The target is a bacterial plasmid stabilization system protein.

Target sequence: MDYKIIWSPEALEDIDAIGEYIARDSAFYAESTVNKIYETPQSLIHFPKSGRVVPEIGDAAIRELYVFQYRLIYEIKGKEIYILTVIHGKRLLDKDQI

Starting nanobody, numbered sequentially along the chain: QVQLVETGGGLVQTGGSLRLSCKASGRTDDITYVGWFRQAPGKERDFVAKILWMIGFATYADSVKGRFTISRDNASNMVYLLMNNLKPEDTAVYYCAASLKLSDFSYDPDEFDYWGQGTQVTVSS

Structure prediction before any mutation:
């Protein structure tokens, strides 16, 4: 049975901001990065637990995929996968943010 | 499955502005990019701008960067092209197009699956 991907408004804004930042130097790299971040969670439809549990949170439902140097943070709720935020890999996720 | 209808074309003087609109209808859930192309007489269709439908990230041809702005309103299924500081070389039929797939850095018209009828933009000297 397949899960459903749901993008939060914050995650969409994060991807756009990442793309705009990269585009200052390379339109090609910006578009390639944005496309990859946007398409990567499709695998979660079949493999929702394939992402690593976010170590600073420790909740089995709050997981991450790495896409380049970015962390795509998601939550499994029933048959739905909520993409919560996309942050730089050096940034720690605060429990109060989710 | 997807229908695209352009509006907003017309005659404008050099240095003027014009806003094109594209209404998407039908099965819009599968759209990845919506873009604008233009075709001058005797020329091929050239990429102008595209926007990633869900996110709003926009990409522009070098010839229009800084003068044109693409935007979208997903609640109304609209994509806009605001064209400022228009030049005679911007004269063309402008087409709205939609893609169902993500292609890395593709400006190729063949990567777009649905097309509008086009709207004429004429920039006079």
């Amino acid at each position: 049975m397949d899960y459903k991907i749901i993008w939060s408004p914050e995650a969409l804004e994060d991807i756009d901001a990442i793309g705009e930042y990269i585009a200052r130097d390379s339109a090609f790299y910006a578009e390639s990065t944005v496309n990859k971040i946007y398409e990567t969670p499709q695998s979660l439809i079949h493999f929702p637990k394939s992402g690593r549990v976010v170590p600073e949170i420790g909740d089995a439902a709050i997981r991450e995929l790495y896409v380049f140097q970015y962390r795509l943070i998601y939550e499994i709720k029933g048959k739905e996968i909520y993409i919560l935020t996309v942050i730089h890999g050096k940034r720690l996720l605060d429990k109060d943010q989710i | 499955q997807v229908q695209l209808v352009e509006t907003g074309g017309g005659l404008v003087q050099t240095g003027g502005s014009l806003r094109l609109s594209c209404k998407a209808s039908g099965r819009t859930d599968d759209i990845t990019y919506v873009g604008w192309f233009r075709q001058a007489p005797g020329k091929e269709r050239d990429f102008v701008a595209k926007i990633l439908w869900m996110i709003g990230f926009a990409t522009y041809a070098d010839s229009v960067k800084g003068r044109f702005t693409i935007s979208r309103d997903n609640a109304s299924n609209m994509v806009y092209l605001l064209m400022n500081n228009l030049k005679p070389e911007d004269t063309a039929v402008y087409y709205c197009a939609a893609s169902l797939k993500l292609s890395d850095f593709s400006y190729d018209p063949d990567e777009f699956d649905y097309w509008g009828q086009g709207t004429q933009v004429t920039v006079s000297s």

All structures and outcomes here come from computation, and none was measured in an experiment.

The first mutant is F105W, in the binder's CDR3. Phe105 rests against the target's Ala27, Phe28 and Glu31 and has a backbone hydrogen bond with Glu31. Is F105W predicted to help or harm binding?

Result: Neither, really, so the starting design remains the running best. Trp105 makes the same contacts, which suggests that this helical patch has room for a larger ring but little to offer it.

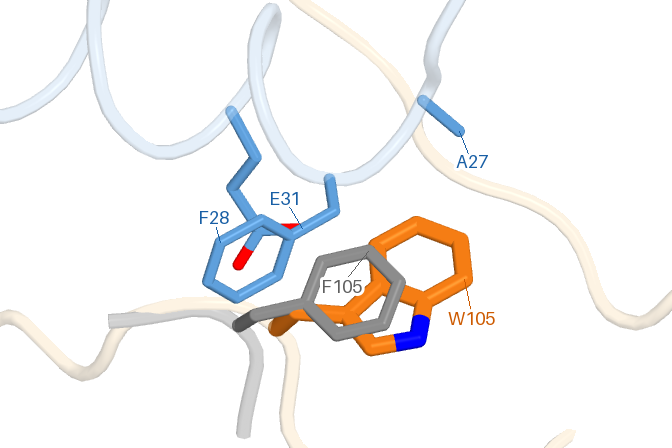
F105W beside the target's Ala27, Phe28 and Glu31, with the old side chain gray, the new one orange and target residues blue. In every panel, a dashed line is a polar contact in that particular model; the text follows the consensus of the predictions, so the two can differ.

Also in CDR3, Ser103 only grazes the target's Glu31 and Asn35. What does S103T do to predicted affinity?

Result: It raises it, and this mutant becomes the running best. Thr103 touches those residues just as lightly, but the binder's Ile55 now reaches target Trp7, and its Leu102 reaches target Glu39. The branched threonine may restrain the loop and so adjust how the binder sits.

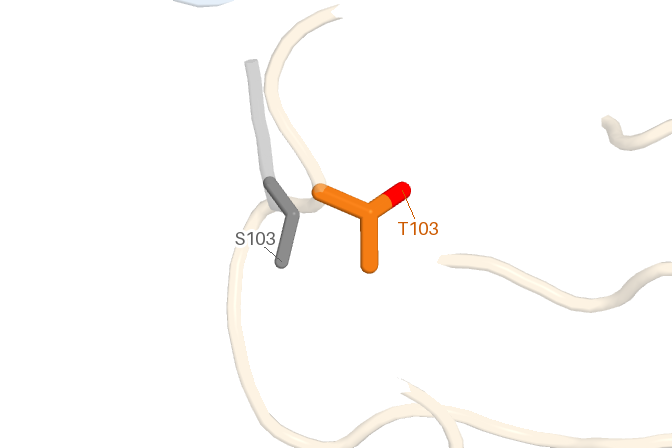
S103T, with no target residue near enough to be drawn.

Y33L and K50A come together. Tyr33 in CDR1 lies against the target's Asn35 and hydrogen-bonds to it, while Lys50 in CDR2 forms a salt bridge with the target's Glu31. Is the pair expected to make the binder stickier?

Result: No, it is predicted to be far less sticky, and both mutations are dropped. The mutant cannot be placed reliably on the target. Leucine and alanine cannot supply those polar bonds, which is the likely cause, though either mutation could be mainly responsible.

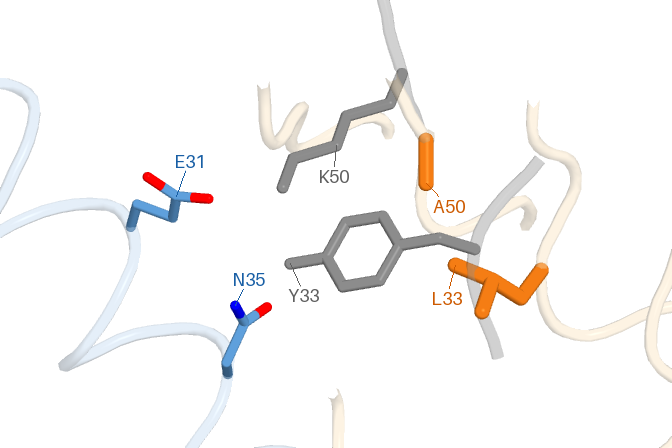
Y33L and K50A with the target's Glu31 and Asn35.

F112Y adds a hydroxyl to Phe112, a CDR3 residue with no lasting target contact. Is the mutant computed to be affinity-enhancing, affinity-reducing or neutral?

Result: Affinity-reducing in the prediction, so Phe112 stays. Tyr112 does not engage the target either. Elsewhere, binder Ile55 trades target Trp7 and Leu12 for Asp16, while binder Met54 and Asp104 pick up target Leu12 and Ser32, respectively. The effect seems indirect, and these shifts do not clearly explain it.

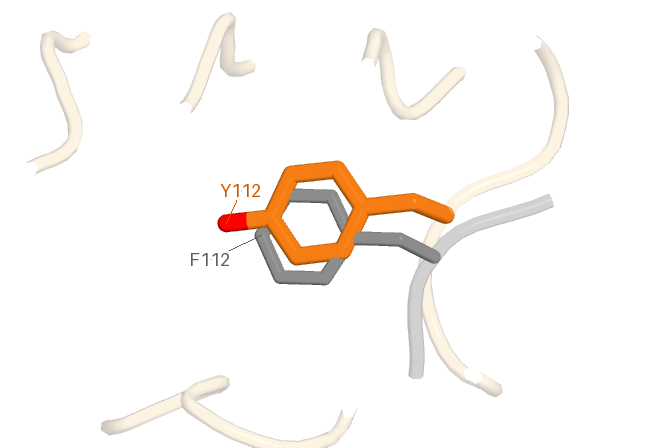
F112Y, with no target residue close enough to show.

Phe57 in CDR2 lies against Gly19 and Val34 on the target's helices. Does F57V help or harm modelled binding?

Result: It harms it greatly, and the running best is unchanged. No dependable bound arrangement emerges. Because glycine has no side chain, Gly19 probably leaves a shallow hollow that a ring can cover and a short valine cannot.

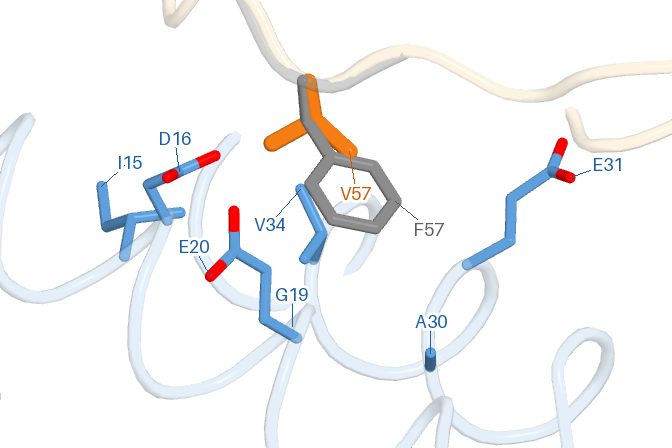
F57V overlaid on the earlier design's pose, with target Ile15, Asp16, Gly19, Glu20, Ala30, Glu31 and Val34.

F57L puts leucine in place of the same ring over the target's Gly19 and Val34. What does it do to computed affinity?

Result: It reduces it sharply, so Phe57 is kept. The binder again finds no convincing position. Leucine is hydrophobic and longer than valine, so the site appears to need something more specific, probably the reach and flat face of an aromatic ring.

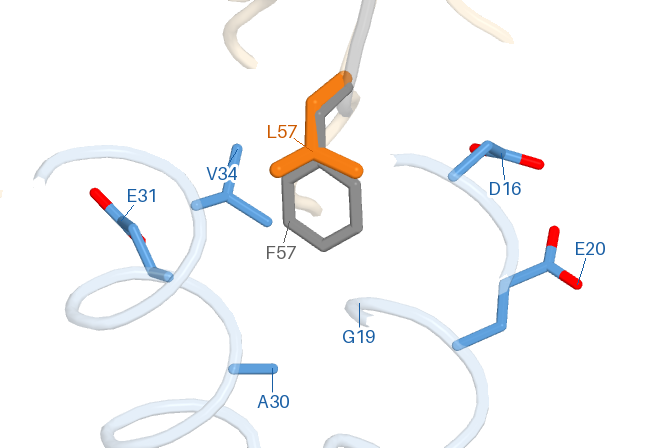
F57L overlaid on the earlier design's pose, with target Asp16, Gly19, Glu20, Ala30, Glu31 and Val34.

Leu102 in CDR3 nestles among the target's Asn35, Tyr38 and Glu39. Is L102F predicted to make the binder stickier?

Result: No, much less sticky in the model, and Leu102 stays. The complex is too uncertain to assign new contacts. A rigid phenyl ring may be too bulky for a spot that accommodates leucine.

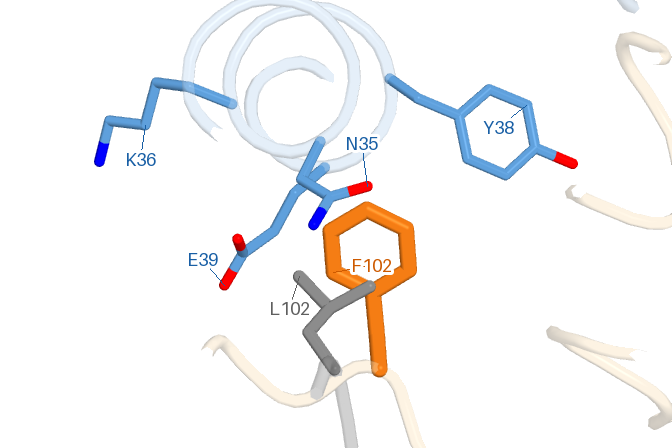
L102F with the target's Asn35, Lys36, Tyr38 and Glu39.

F57N puts a polar amide where the binder's ring meets target Gly19 and Val34. With it comes D104L, at a CDR3 aspartate that just brushes target Glu31. Would the prediction class this mutant as affinity-enhancing, affinity-reducing or neutral?

Result: It is predicted to be strongly affinity-reducing and is set aside, with no trustworthy fit to inspect. Losing the ring could be enough, judging by the single mutants at 57, so little can be concluded about D104L.

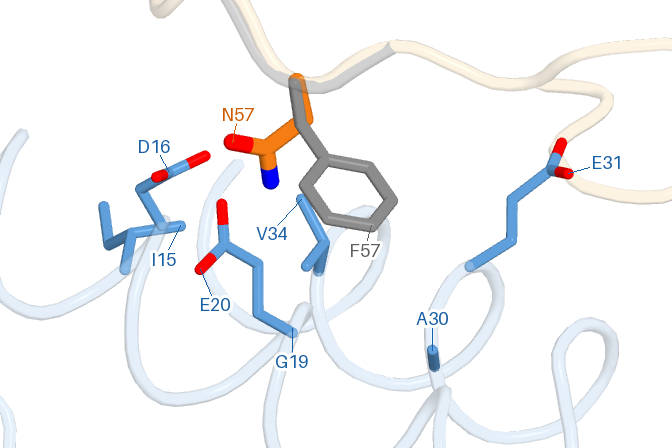
F57N overlaid on the earlier design's pose, with target Ile15, Asp16, Gly19, Glu20, Ala30, Glu31 and Val34.

L102P and F105G both alter CDR3. Leu102 contacts target Asn35, Tyr38 and Glu39, while Phe105 leans on target Ala27 and Phe28 and has a backbone hydrogen bond with Glu31. Does the pair help or harm predicted binding?

Result: It harms it severely, and neither mutation is carried forward. Where the binder would sit becomes unclear. Proline restricts the backbone, while glycine loosens it and removes the ring, so both loop shape and packing may suffer.

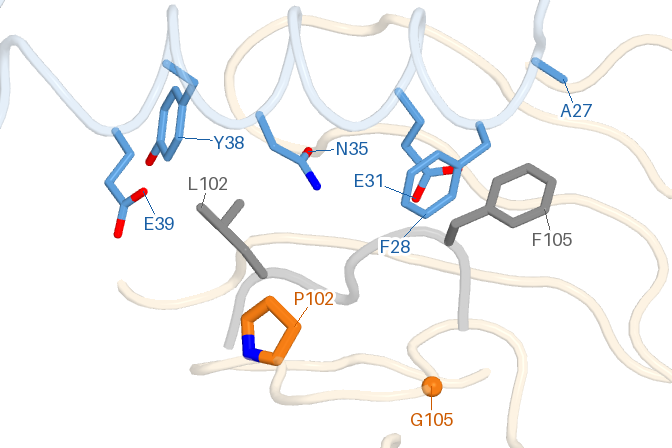
L102P and F105G overlaid on the earlier design's pose, with target Ala27, Phe28, Glu31, Asn35, Tyr38 and Glu39.

F57G puts glycine in place of the binder's Phe57, which rests on target Gly19 and Val34. What does it do to expected affinity?

Result: It reduces it greatly, and the running best still carries only S103T. The model cannot settle on a bound position. With no side chain at 57, the target's patch is presumably left uncovered, in keeping with the other replacements that lack a ring.

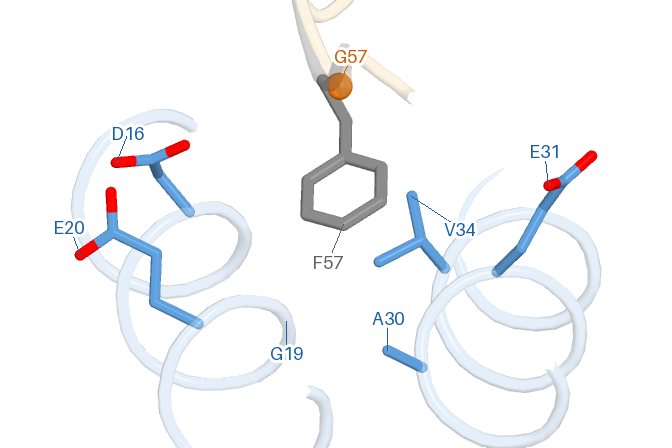
F57G overlaid on the earlier design's pose, with target Asp16, Gly19, Glu20, Ala30, Glu31 and Val34.

W53R and F57Y both alter CDR2. Trp53 has no consistent contact with the target, and Phe57 covers the target's Gly19 and Val34. Are they predicted to make the binder stickier?

Result: Yes, stickier in the model, and both join S103T in the running best. Tyr57 keeps an aromatic ring on the same residues, while Arg53 finds no regular partner on the target. The contacts do not explain the gain, and this mutant cannot show which mutation supplies it.

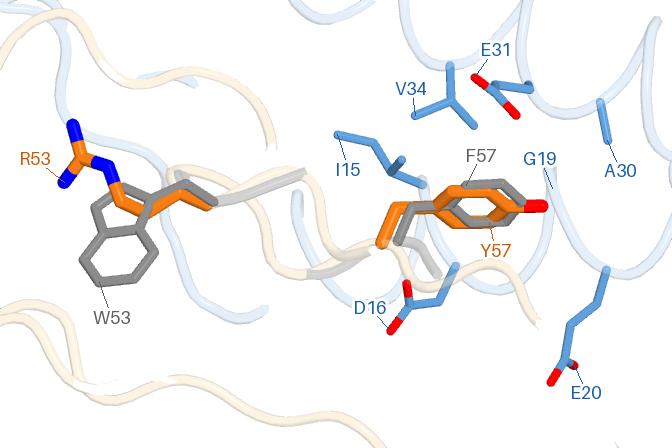
F57Y and W53R with target Ile15, Asp16, Gly19, Glu20, Ala30, Glu31 and Val34.

L102F and D104F place two phenylalanines in CDR3. In the running best, Leu102 sits against target Asn35, Tyr38 and Glu39, and Asp104 now hydrogen-bonds to Asn35. Is this mutant computed to be affinity-enhancing, affinity-reducing or neutral?

Result: Strongly affinity-reducing in the prediction, so both mutations are discarded. No reliable complex is found. L102F already did similar damage alone, so crowding at 102 may be sufficient, and the cost of replacing Asp104 remains unknown.

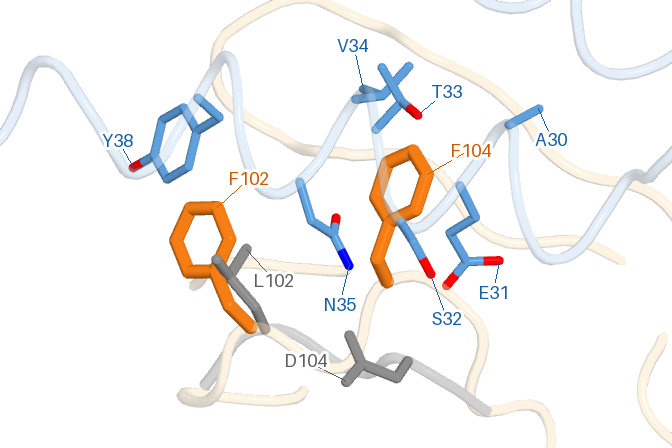
L102F and D104F overlaid on the earlier design's pose, with target Ala30, Glu31, Ser32, Thr33, Val34, Asn35 and Tyr38.

Ile55 in CDR2 touches the target's Trp7, Leu12, Ile15 and Tyr38. Does I55V, which shortens it by one carbon, help or harm modelled binding?

Result: It helps, and this mutant becomes the running best. Val55 keeps target Ile15 and Tyr38, gives up Trp7 and Leu12, and gains Asp16. Elsewhere the binder's Met54, Tyr57 and Phe105 now press against target Leu12, Glu20 and Glu31, respectively. A smaller side chain that is still hydrophobic may let the loops settle more snugly on the helices.

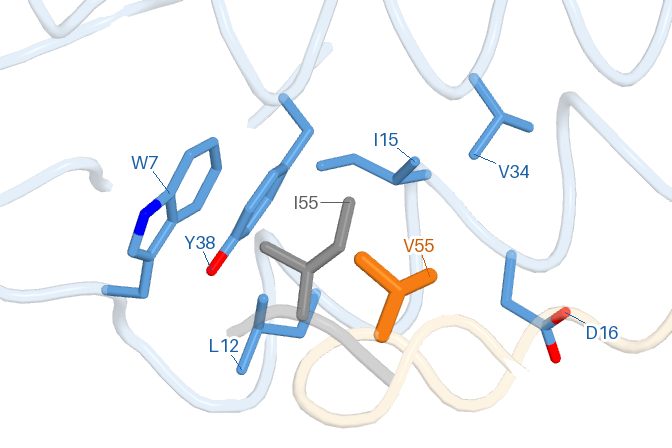
I55V with the target's Trp7, Leu12, Ile15, Asp16, Val34 and Tyr38.

Y57F removes the hydroxyl from the binder's Tyr57, which lies on target Gly19, Glu20 and Val34. What does it do to predicted affinity?

Result: It raises it, so Phe57 returns to the running best. The ring keeps those contacts and adds target Ala30 and Glu31, perhaps because it fits more closely without a polar tip. This hints that W53R supplied the earlier joint gain, although I55V has since changed the surroundings and W53R was not tried alone.

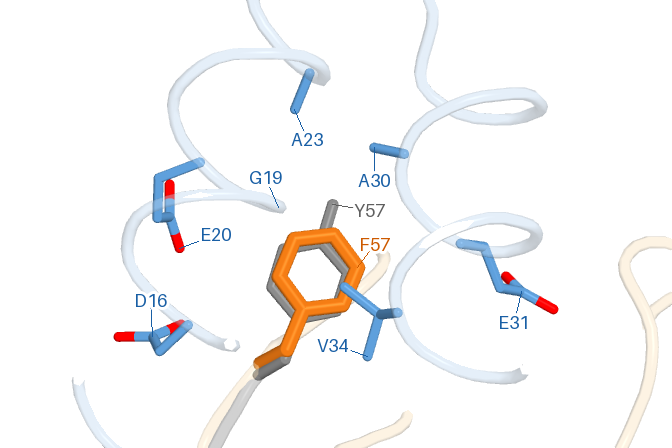
Y57F with the target's Asp16, Gly19, Glu20, Ala23, Ala30, Glu31 and Val34.

L102I moves the branch point of the binder's Leu102, which meets target Asn35, Tyr38 and Glu39. Is it expected to make the binder stickier?

Result: No, it is predicted to be about equally sticky, and the running best keeps leucine. Ile102 holds on to target Asn35 and Tyr38 but loses Glu39. Set beside the phenylalanine and proline mutants, this suggests that a medium-sized, open-chain hydrophobic residue matters more than its exact branching.

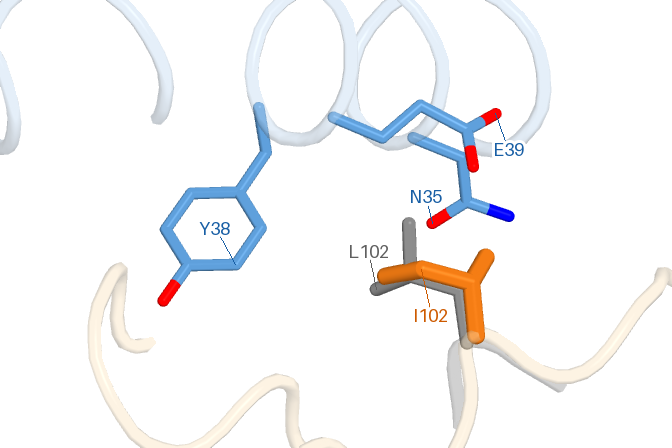
L102I with the target's Asn35, Tyr38 and Glu39.

G56A adds a methyl group to Gly56, a CDR2 residue in only faint contact with the target's Asp16. Does the model class the mutant as affinity-enhancing, affinity-reducing or neutral?

Result: It is predicted to be strongly affinity-reducing, so Gly56 stays. Ala56 touches target Asp16 just as faintly, so the contacts do not account for the drop. The loop between binder Val55 and Phe57 may need a backbone bend that only glycine adopts easily.

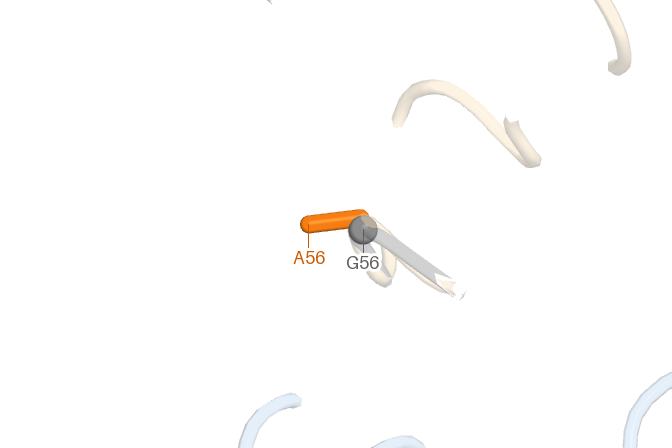
G56A, with no target residue near enough to appear.

G56H and Y107V come together. Gly56 in CDR2 skims the target's Asp16, and Tyr107 in CDR3 has no persistent contact with the target. Does the pair help or harm computed binding?

Result: It harms it greatly, and neither mutation is kept. His56 makes hydrogen bonds to target Asp16, including through backbone, while Val107 does not engage the target. Binder Phe57 also gains a backbone hydrogen bond with Asp16, and binder Val55 trades target Tyr38 for Leu12. The new bonds may fail to repay the loss of glycine's flexibility, which would agree with G56A, but Y107V could also contribute.

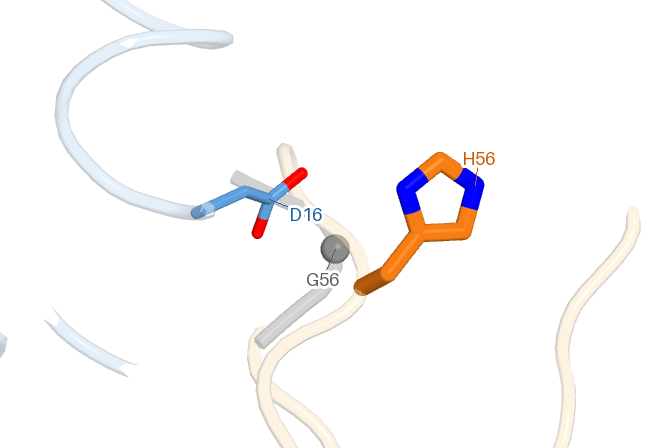
G56H with the target's Asp16.

The best design overall carries W53R, I55V and S103T. It is predicted to bind far better than the starting nanobody, and its interface is modelled with confidence.

Final sequence: QVQLVETGGGLVQTGGSLRLSCKASGRTDDITYVGWFRQAPGKERDFVAKILRMVGFATYADSVKGRFTISRDNASNMVYLLMNNLKPEDTAVYYCAASLKLTDFSYDPDEFDYWGQGTQVTVSS

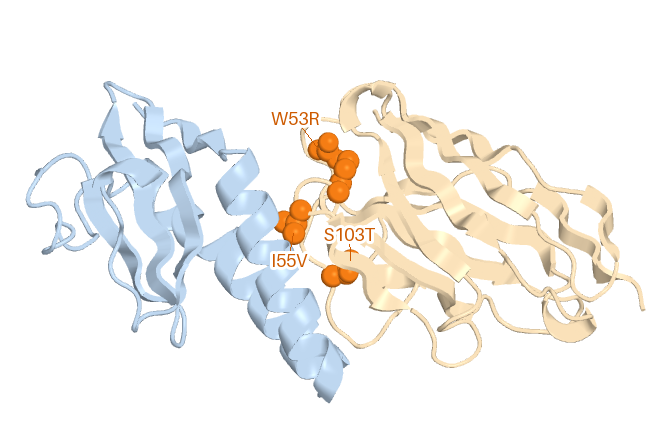
The whole final complex, with the target pale blue, the binder pale orange and the side chains changed by W53R, I55V and S103T as orange spheres.

What does this target want from a binder? The predictions favor hydrophobic side chains of well-matched size laid along its helices. Binder position 57 needs an aromatic ring over target Gly19 and Val34, with phenylalanine preferred to tyrosine in the final setting. At 55, valine does better than isoleucine against target Ile15 and Tyr38, and the binder's Leu52 and Met54 also rest on that tyrosine. Position 102 takes leucine or isoleucine against target Asn35 and Tyr38, and 105 takes phenylalanine or tryptophan against target Ala27 and Phe28.

The modelled polar bonds center on the target's Glu31 and Asn35. The binder's Lys50 and Thr59 pair with the former and Tyr33 with the latter, supported by backbone hydrogen bonds involving Phe105 and Thr103, respectively. The predictions also favor glycine at 56, threonine over serine at 103 and phenylalanine over tyrosine at 112, possibly for the way they shape the loops. Arg53 is retained, though its role is unclear.

What the predictions disfavor is a non-aromatic residue at 57, phenylalanine at 102, a side chain at 56, and the paired changes Y33L with K50A or L102P with F105G.